Side-chain replacements in a minibinder against PhoU

The target was the phosphate-specific transport system accessory protein PhoU from Sphingomonadales, or possibly one domain of it. The site examined was a largely helical surface with adjoining loops.

Target sequence: MDMSHLKTSHTVSAFDDEIVDIAVAINTMCDAATRALDASIDALVHGDEEDAQRLIQADLHLDELESDLEKKVMRSIALRAPVADDLRYLVMAIRIGAMLERSGDHAKNMAKRVGMVDLTNAAPLMHKLREMTRLGTSMLGQSVDCFNRSEASLATVVRDRDAQLNRHFDEFTEMVSAAMRDDPGFVDTGVQLLFISKQLERVGDYAKNIAGSAHYIITGEHL

Starting binder, an 82-residue miniprotein: MDFEELLEELIDAFDKFIGNTKDPALRPRLKALRSRAISYFKAIDDIVGGLDDGFDFRPRVLRSFIDFFFKLLQREVRKEEE

Co-folded model of the target and the binder:
């Protein structure tokens, strides 16, 4: 009995459903990562160590989401024998998921510093960190939209925004350095703020790499 | 660790598993799965190697594939024994 006709029809329909599930999983991870980054800055600004501790523990959920995404992809490879563009999409989905999980790790690293920062006379620095966070979370969202909506033009937007984030990082570094020179009592807080700002700079790098992966899938060319 | 080292790890894992399988009727199917796994391993590596991403993504993805496909191999043996 030749079952290849029925298997082929079922395989194509089931694969389309799996692609939708993978796209949904990536959106869920992006939402979790951006919420973690926003909550980490809120905890920092308010000195809320209890919320910071909840954020540290919630990062385990993002790790689980990445593991589930990998399982979906590997199952699809094993069952559907995808080739060419389909295999490339699936490999890129794993890569994108890993970068979203890493972005959540950076939020966790920021939350770990909440109790180490003295917010006295730090309002301009906090405003800058909020701006950097807003830019980084927007870039992550746009990079995932680039992938899920096949909108290659969003990859150049994300790249340009990464350049802007890097300029904010450089400006922030100068502001902290100046505050340390002006008041040696600020040094301990300043070191923590430099560490926190570096986490946001790395989130921008991941968003740029997600967008680059999406651009490659859409156009076949590297950005 | 580079592609050749990971490929050798994949091949060694399959050959060890196939060598320990007592039912000779399973060996041709297990060898076919081995050949399929090697083919996908090479295809995945080609895709990842073309990205030039600078992250430690390439070995992690290849190891994840090794682990998952080995579990698939184990499941095929159990299904045939039923």
């Amino acid at each position: 009995m030749d079952m290849s006709h029925l298997k082929t029809s079922h395989t194509v329909s089931a694969f389309d459903d799996e692609i939708v599930d993978i796209a949904v999983a990536i959106n869920t991870m992006c939402d979790a990562a951006t919420r973690a980054l926003d909550a980490s800055i809120d905890a920092l600004v308010h000195g809320d160590e209890e919320d910071a501790q909840r954020l540290i523990q919630a990062d385990l959920h993002l790790d689980e989401l990445e593991s589930d995404l990998e399982k979906k992809v590997m199952r699809s490879i094993a069952l559907r024998a995808p080739v060419a563009d389909d295999l490339r999409y699936l490999v890129m989905a794993i890569r994108i998921g890993a970068m979203l999980e890493r972005s959540g790790d950076h939020a966790k690293n920021m939350a770990k510093r909440v109790g180490m920062v003295d917010l006295t006379n730090a309002a301009p620095l906090m405003h800058k960190l909020r701006e950097m966070t807003r830019l980084g979370t927007s870039m992550l969202g746009q990079s995932v939209d680039c992938f899920n909506r096949s909108e290659a033009s969003l990859a150049t937007v994300v790249r340009d925004r990464d350049a802007q984030l890097n300029r904010h990082f450089d400006e922030f570094t100068e502001m902290v350095s100046a505050a340390m020179r002006d008041d040696p009592g600020f040094v301990d807080t300043g070191v923590q703020l430099l560490f926190i700002s570096k986490q946001l700079e790395r989130v921008g790098d991941y968003a740029k790499n997600i967008a680059g992966s999406a651009h490659y899938i859409i156009t076949g060319e590297h950005l | 660790m580079d592609f050749e080292e990971l490929l050798e790890e994949l091949i060694d894992a399959f050959d060890k598993f196939i060598g320990n399988t007592k039912d000779p009727a399973l060996r041709p199917r297990l060898k076919a799965l081995r050949s399929r796994a090697i083919s996908y391993f090479k295809a995945i590596d080609d895709i990842v190697g073309g990205l030039d991403d600078g992250f430690d993504f390439r070995p992690r993805v290849l190891r994840s594939f090794i682990d998952f496909f080995f579990k698939l191999l184990q499941r095929e043996v159990r299904k045939e024994e039923e």

All structures and changes in binding described here were computed, and none was measured. The starting binder, which had no reliably modelled position on the target, served as the first lead.

Step 1. The predicted verdict on the D53E, F65R variant was detrimental. The replacements lengthened an acidic loop residue and put a charge in place of an aromatic ring in the binder's helix 3. Neither design docked convincingly, so contacts could not explain the decline, and the starting binder was kept.

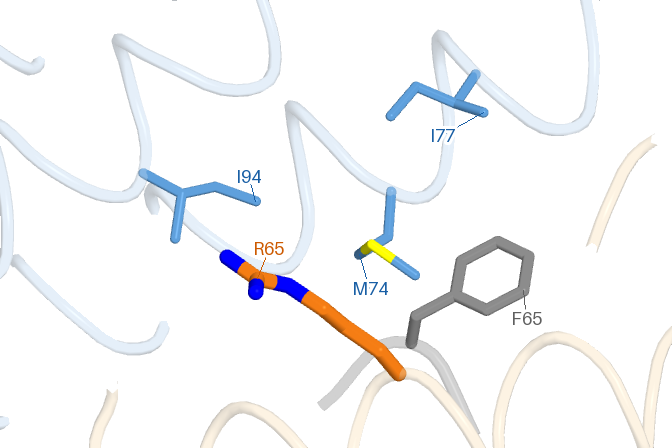
F65R near target M74, I77 and I94, with the old side chain gray, the new one orange and target residues blue, as in all close-ups. The close-ups each come from a single predicted structure, whose polar contacts are dashed; only those that persist from model to model count as bonds in the text.

Step 2. In a word, L72V was predicted to be neutral. Shortening this helix 3 side chain left the binding mode unresolved, and the replacement was not retained.

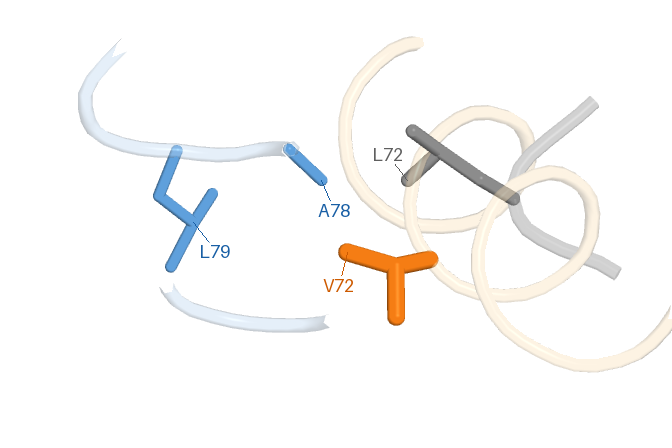
L72V with target A78 and L79.

Step 3. With Y40L, predicted binding came out stronger than for the current lead. The binder now adopted a well-defined pose, with L40 in helix 2 resting against target I77 and A81. A compact aliphatic side chain probably suited this nonpolar patch better than the larger tyrosine and its hydroxyl. Y40L was carried forward.

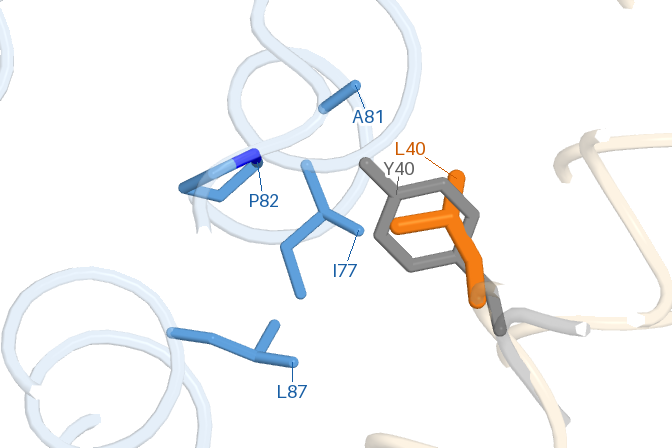
Y40L with target I77, A81, P82 and L87.

Step 4. The F65L, F68Y variant was judged detrimental to predicted binding. In helix 3, L65 preserved the phenylalanine's contacts with target M74 and I77. Y68 hydrogen-bonded to the backbone of target I77 and packed against I77 and A78, whereas F68 had covered M74, R75 and A78. The new bond may not have repaid the altered packing, but either replacement could have been responsible. Both were dropped.

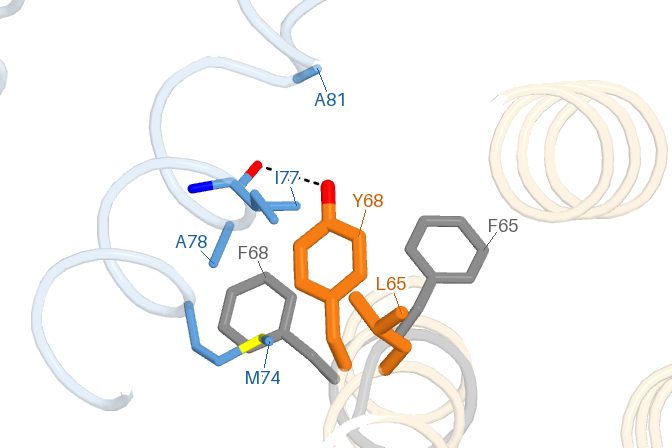
F68Y and F65L with target M74, I77, A78 and A81, the old binder superimposed on the new pose.

Step 5. L72V, now made in the L40 background, was best summed up as neutral for predicted binding. Leucine had only grazed target A78, while valine lay against A78 and L79, and binder R36 reached target A81. These extra contacts brought no clear benefit, and L72 stayed.

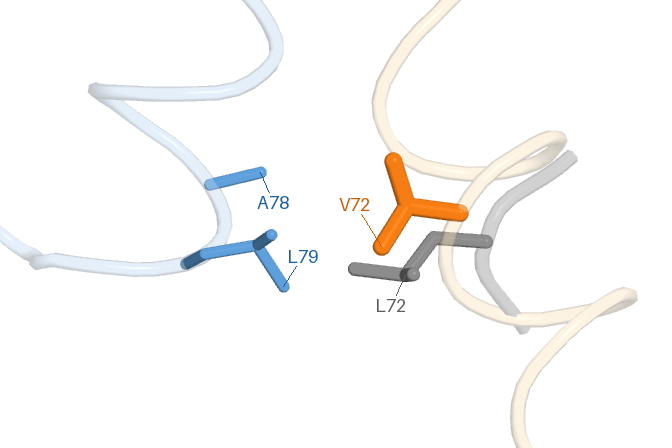
L72V beside target A78 and L79.

Step 6. With G50Q, modelled binding was about equal to that of the current lead. The glycine in helix 2 had made no consistent contact, and glutamine added a hydrogen bond to target Y216. Such a bond may gain little when it merely replaces bonds to water. The lead was unchanged.

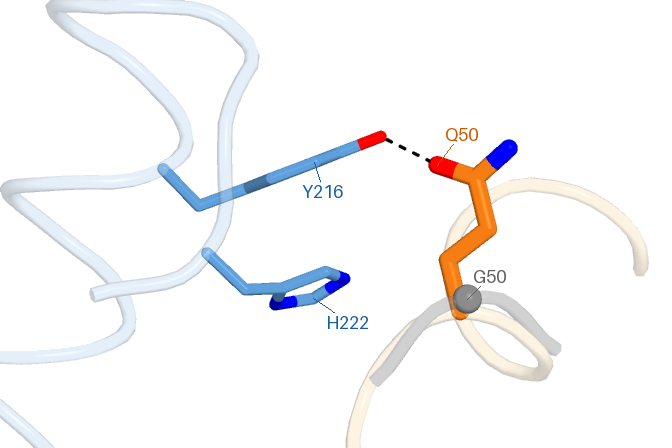
G50Q with target Y216 and H222.

Step 7. For the A43Y, D53W variant, the predicted verdict was severely detrimental. A43 in helix 2 had brushed target L87, and D53 in the loop had lain against target R95 and formed a salt bridge with it. With both aromatic residues installed, no reliable pose remained. Crowding at position 43, loss of the charge pair, or both were plausible causes, and the variant was discarded.

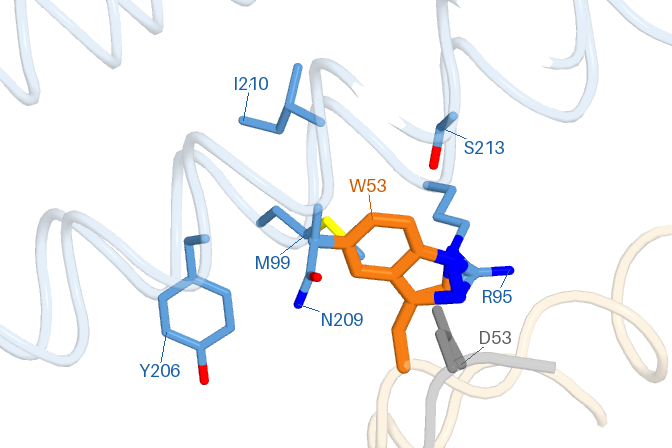
D53W amid target R95, M99, Y206, N209, I210 and S213.

Step 8. The one-word prediction for F55Y was neutral. F55 in the binder's loop had packed against target R102 and Y206, whereas tyrosine made no persistent contact. The contacts did not explain why this loss cost so little. F55 was kept.

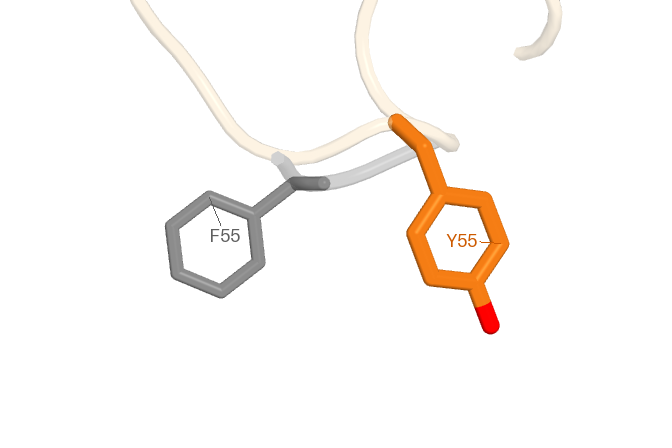
F55Y, with the old binder superimposed on the new pose and no target residue close enough to be drawn.

Step 9. With F57E and F65L, binding was predicted to be weaker than for the current lead. F57 in the loop had sat against target V91, I94 and R95, and F65 against target M74 and I77; the variant could no longer be placed with confidence. A carboxylate was probably ill suited to the largely nonpolar surface under position 57, although F65L had also been part of the decline in step 4. Neither was adopted.

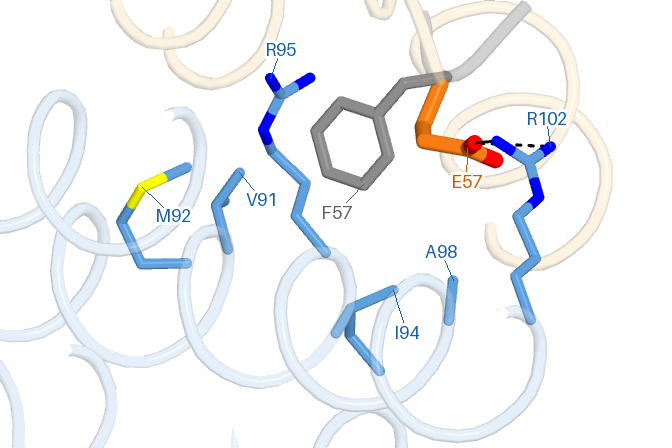
F57E with target V91, M92, I94, R95, A98 and R102.

Step 10. The S64R, F68V variant was computed to be inconsequential. In helix 3, R64 exchanged the serine's hydrogen bond to target E70 for a salt bridge and also lay against target M74. V68 kept only M74 of the phenylalanine's three partners. Elsewhere, binder R36 hydrogen-bonded to the backbone of target L79, and binder F55 met target R95. Gains and losses may have cancelled, and the lead stood.

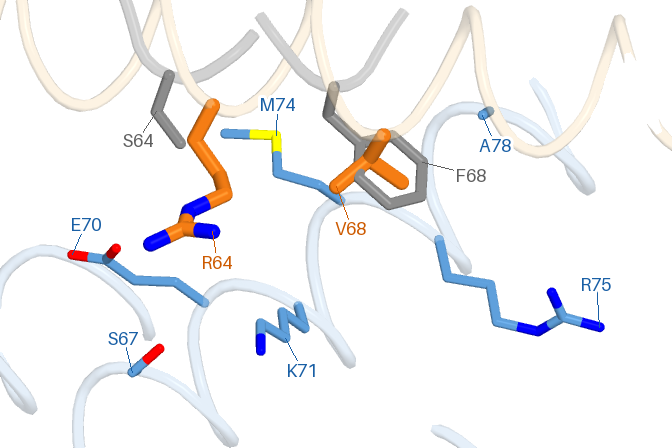
F68V and S64R with target E70, K71, M74, R75 and A78.

Step 11. Put briefly, the expected effect of A43G was neutral. Glycine, like alanine, only skimmed target L87, and binder R36 gained contact with target A81. The methyl group apparently contributed little, and A43 remained.

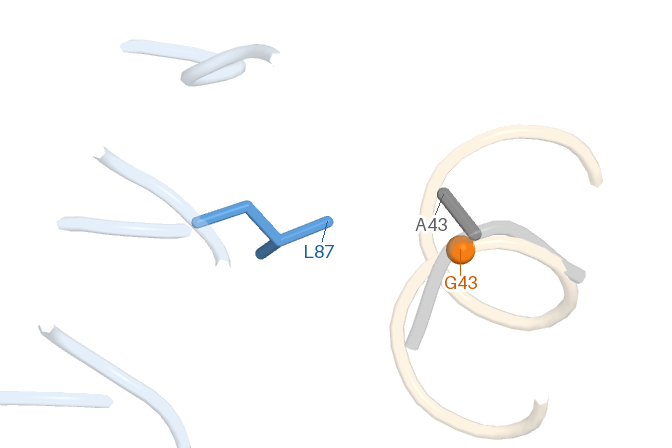
A43G with target L87.

Step 12. With I47M and D53E, modelled binding fell below that of the current lead. I47 in helix 2 had packed against target L87, R88 and V91; methionine kept the first two but traded V91 for A84. E53 preserved the aspartate's charge yet lost its packing and salt bridge with target R95, suggesting that side-chain length mattered as well. The two effects could not be separated, and both replacements were dropped.

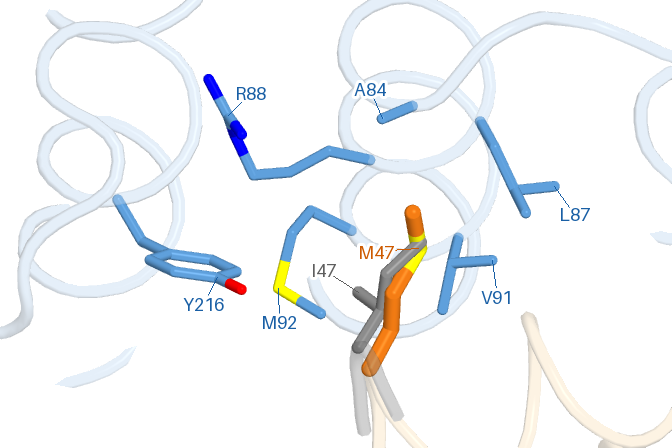
I47M with target A84, L87, R88, V91, M92 and Y216.

Step 13. The verdict computed for the G50K, L51F variant was beneficial. In helix 2, K50 lay against target Y216 and made a backbone hydrogen bond with target H222, where glycine had had no regular partner. F51 kept the leucine's contacts with target M92 and R95 and added Y216 and H222. Binder R36 also met target A81. Broader coverage of the two target rings probably helped, though neither replacement was tested alone. Both entered the lead.

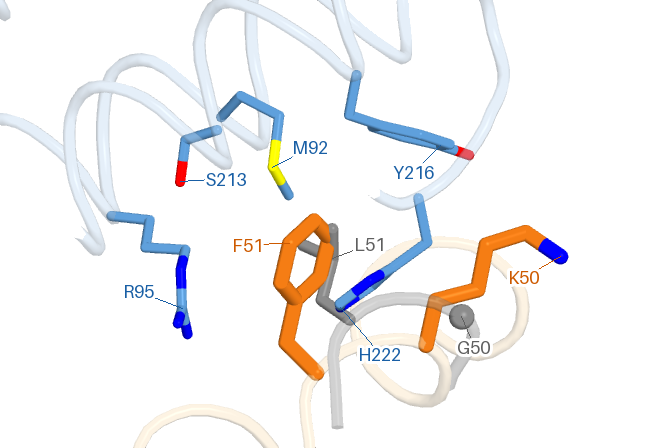
L51F and G50K with target M92, R95, S213, Y216 and H222.

Step 14. A single word covered the prediction for S39V: neutral. Neither serine nor valine at this helix 2 position engaged the target consistently, so the added hydrophobic surface apparently went unused. Binder F51 picked up target S213 without evident benefit, and S39 was kept.

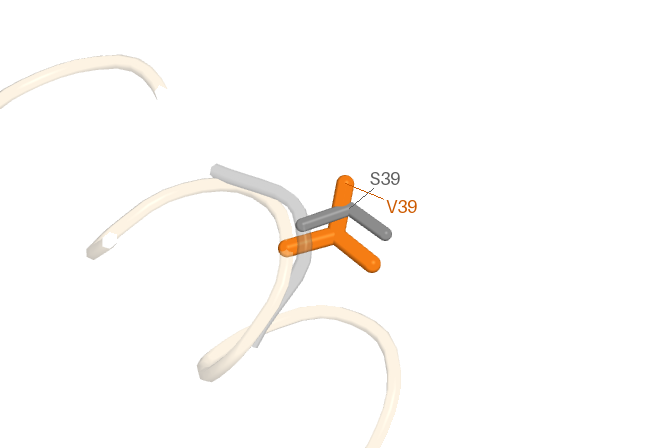
S39V, with no target residue near enough to be drawn.

Step 15. With I44A and S64Q, predicted binding came out weaker than for the current lead. I44 in helix 2 had packed against target I77, L87 and V91, while alanine scarcely reached the last two. Q64 lost the serine's hydrogen bond and only brushed target S67, E70 and K71. Binder R58 gained salt bridges to target E66 and E101, and binder F55 shifted from target R102 to R95, while binder K50 and F57 lost target Y216 and R95, respectively. Reduced nonpolar packing may have outweighed the new charge pairs. The variant was set aside.

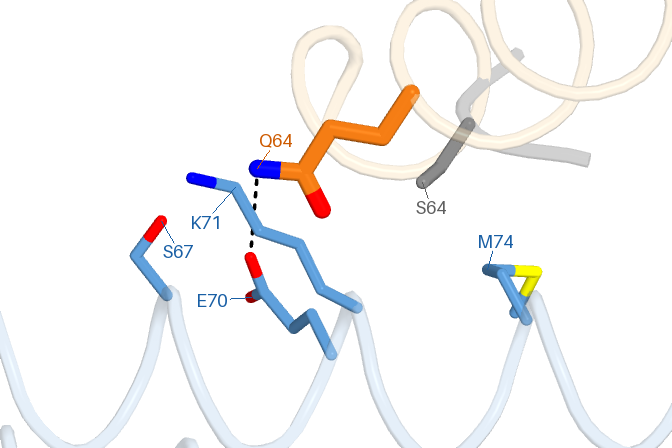
S64Q with target S67, E70, K71 and M74.

Step 16. The F57W, F68I variant was predicted to be beneficial. In the current lead, F57 contacted target I94 and R95, and the larger tryptophan covered V91 and M92 as well. I68 held target M74 but gave up target R75, against which binder L72 now packed. Binder I44 lost target L87, and binder S64 lost its hydrogen bond to target E70. The indole's wider nonpolar coverage was a plausible source of the gain, but was not isolated from F68I. Both were carried forward.

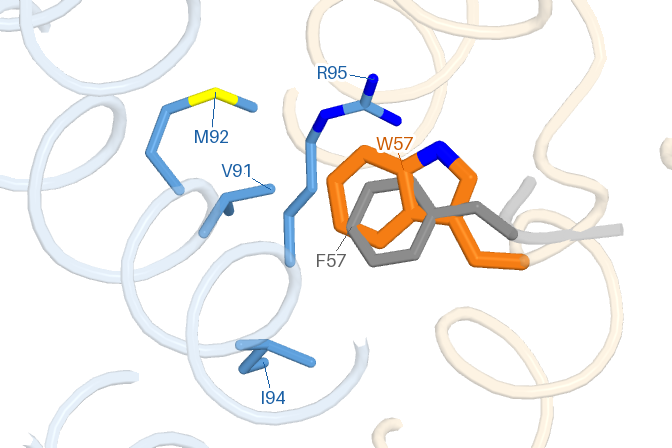
F57W with target V91, M92, I94 and R95.

Step 17. In short, D56A with I68A was predicted to be far worse. D56 in the loop had had no stable target contact, and A56 only grazed target R102. A68 replaced the isoleucine's packing on target M74 with marginal contacts to M74, R75 and A78. Binder F55 lost target A98, M99 and R102, while binder R58 gained salt bridges to target E66 and E101. Alanine may have been too small at position 68, or D56 may have helped shape the loop that presented F55. Neither replacement was retained.

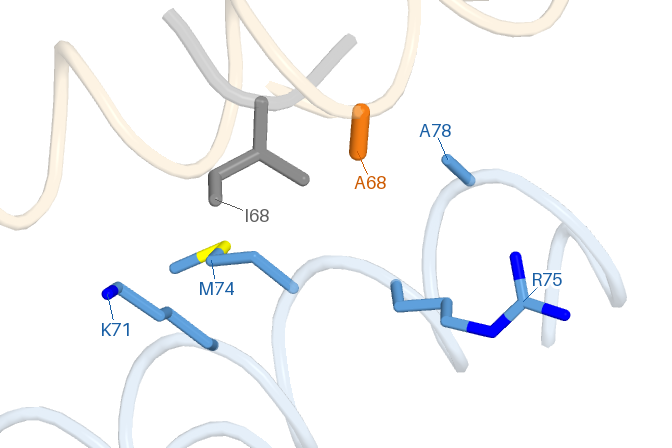
I68A with target K71, M74, R75 and A78.

The best design overall was that of step 16, carrying Y40L, G50K, L51F, F57W and F68I. It had a confidently modelled interface and far better predicted binding than the start.

Final binder sequence: MDFEELLEELIDAFDKFIGNTKDPALRPRLKALRSRAISLFKAIDDIVGKFDDGFDWRPRVLRSFIDIFFKLLQREVRKEEE

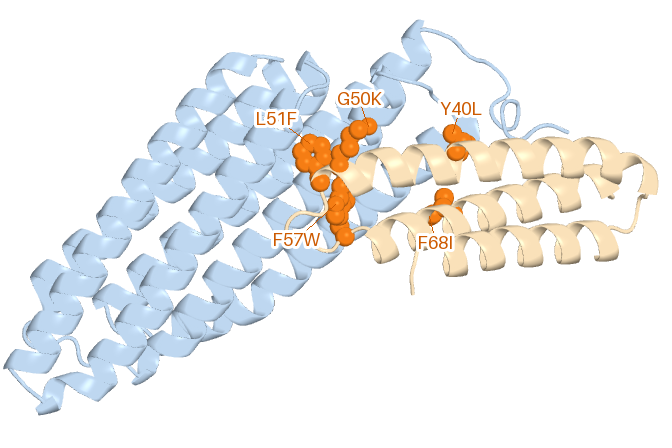
The whole final complex, with the target pale blue, the binder pale orange and side chains that differ from the start as orange spheres.

For this target, the predictions favored broad nonpolar packing from two binder helices and the loop between them. In helix 2, aliphatic L40, I44 and I47 covered target I77, A81, L87, R88 and V91, and only Y40L gave a gain attributable to one replacement. K50 and aromatic F51 extended the interface to target Y216 and H222. In the loop, the favored arrangement had a short acidic D53 paired with target R95, F55 against target A98, M99, R102 and Y206, and a large ring at 57 over target V91, M92, I94 and R95. In helix 3, hydrophobic V61, F65 and I68 gathered around target M74, F69 rested on target A78, and R60 paired with target E66 and E70.

The predictions disfavored variants with alanine at binder position 44 or 68, a charge at 57, tyrosine at 43, or replacements of D53 or F65, although each was tested only alongside another change. Added hydrogen bonds and salt bridges did not reliably improve predicted binding, particularly where packing was lost.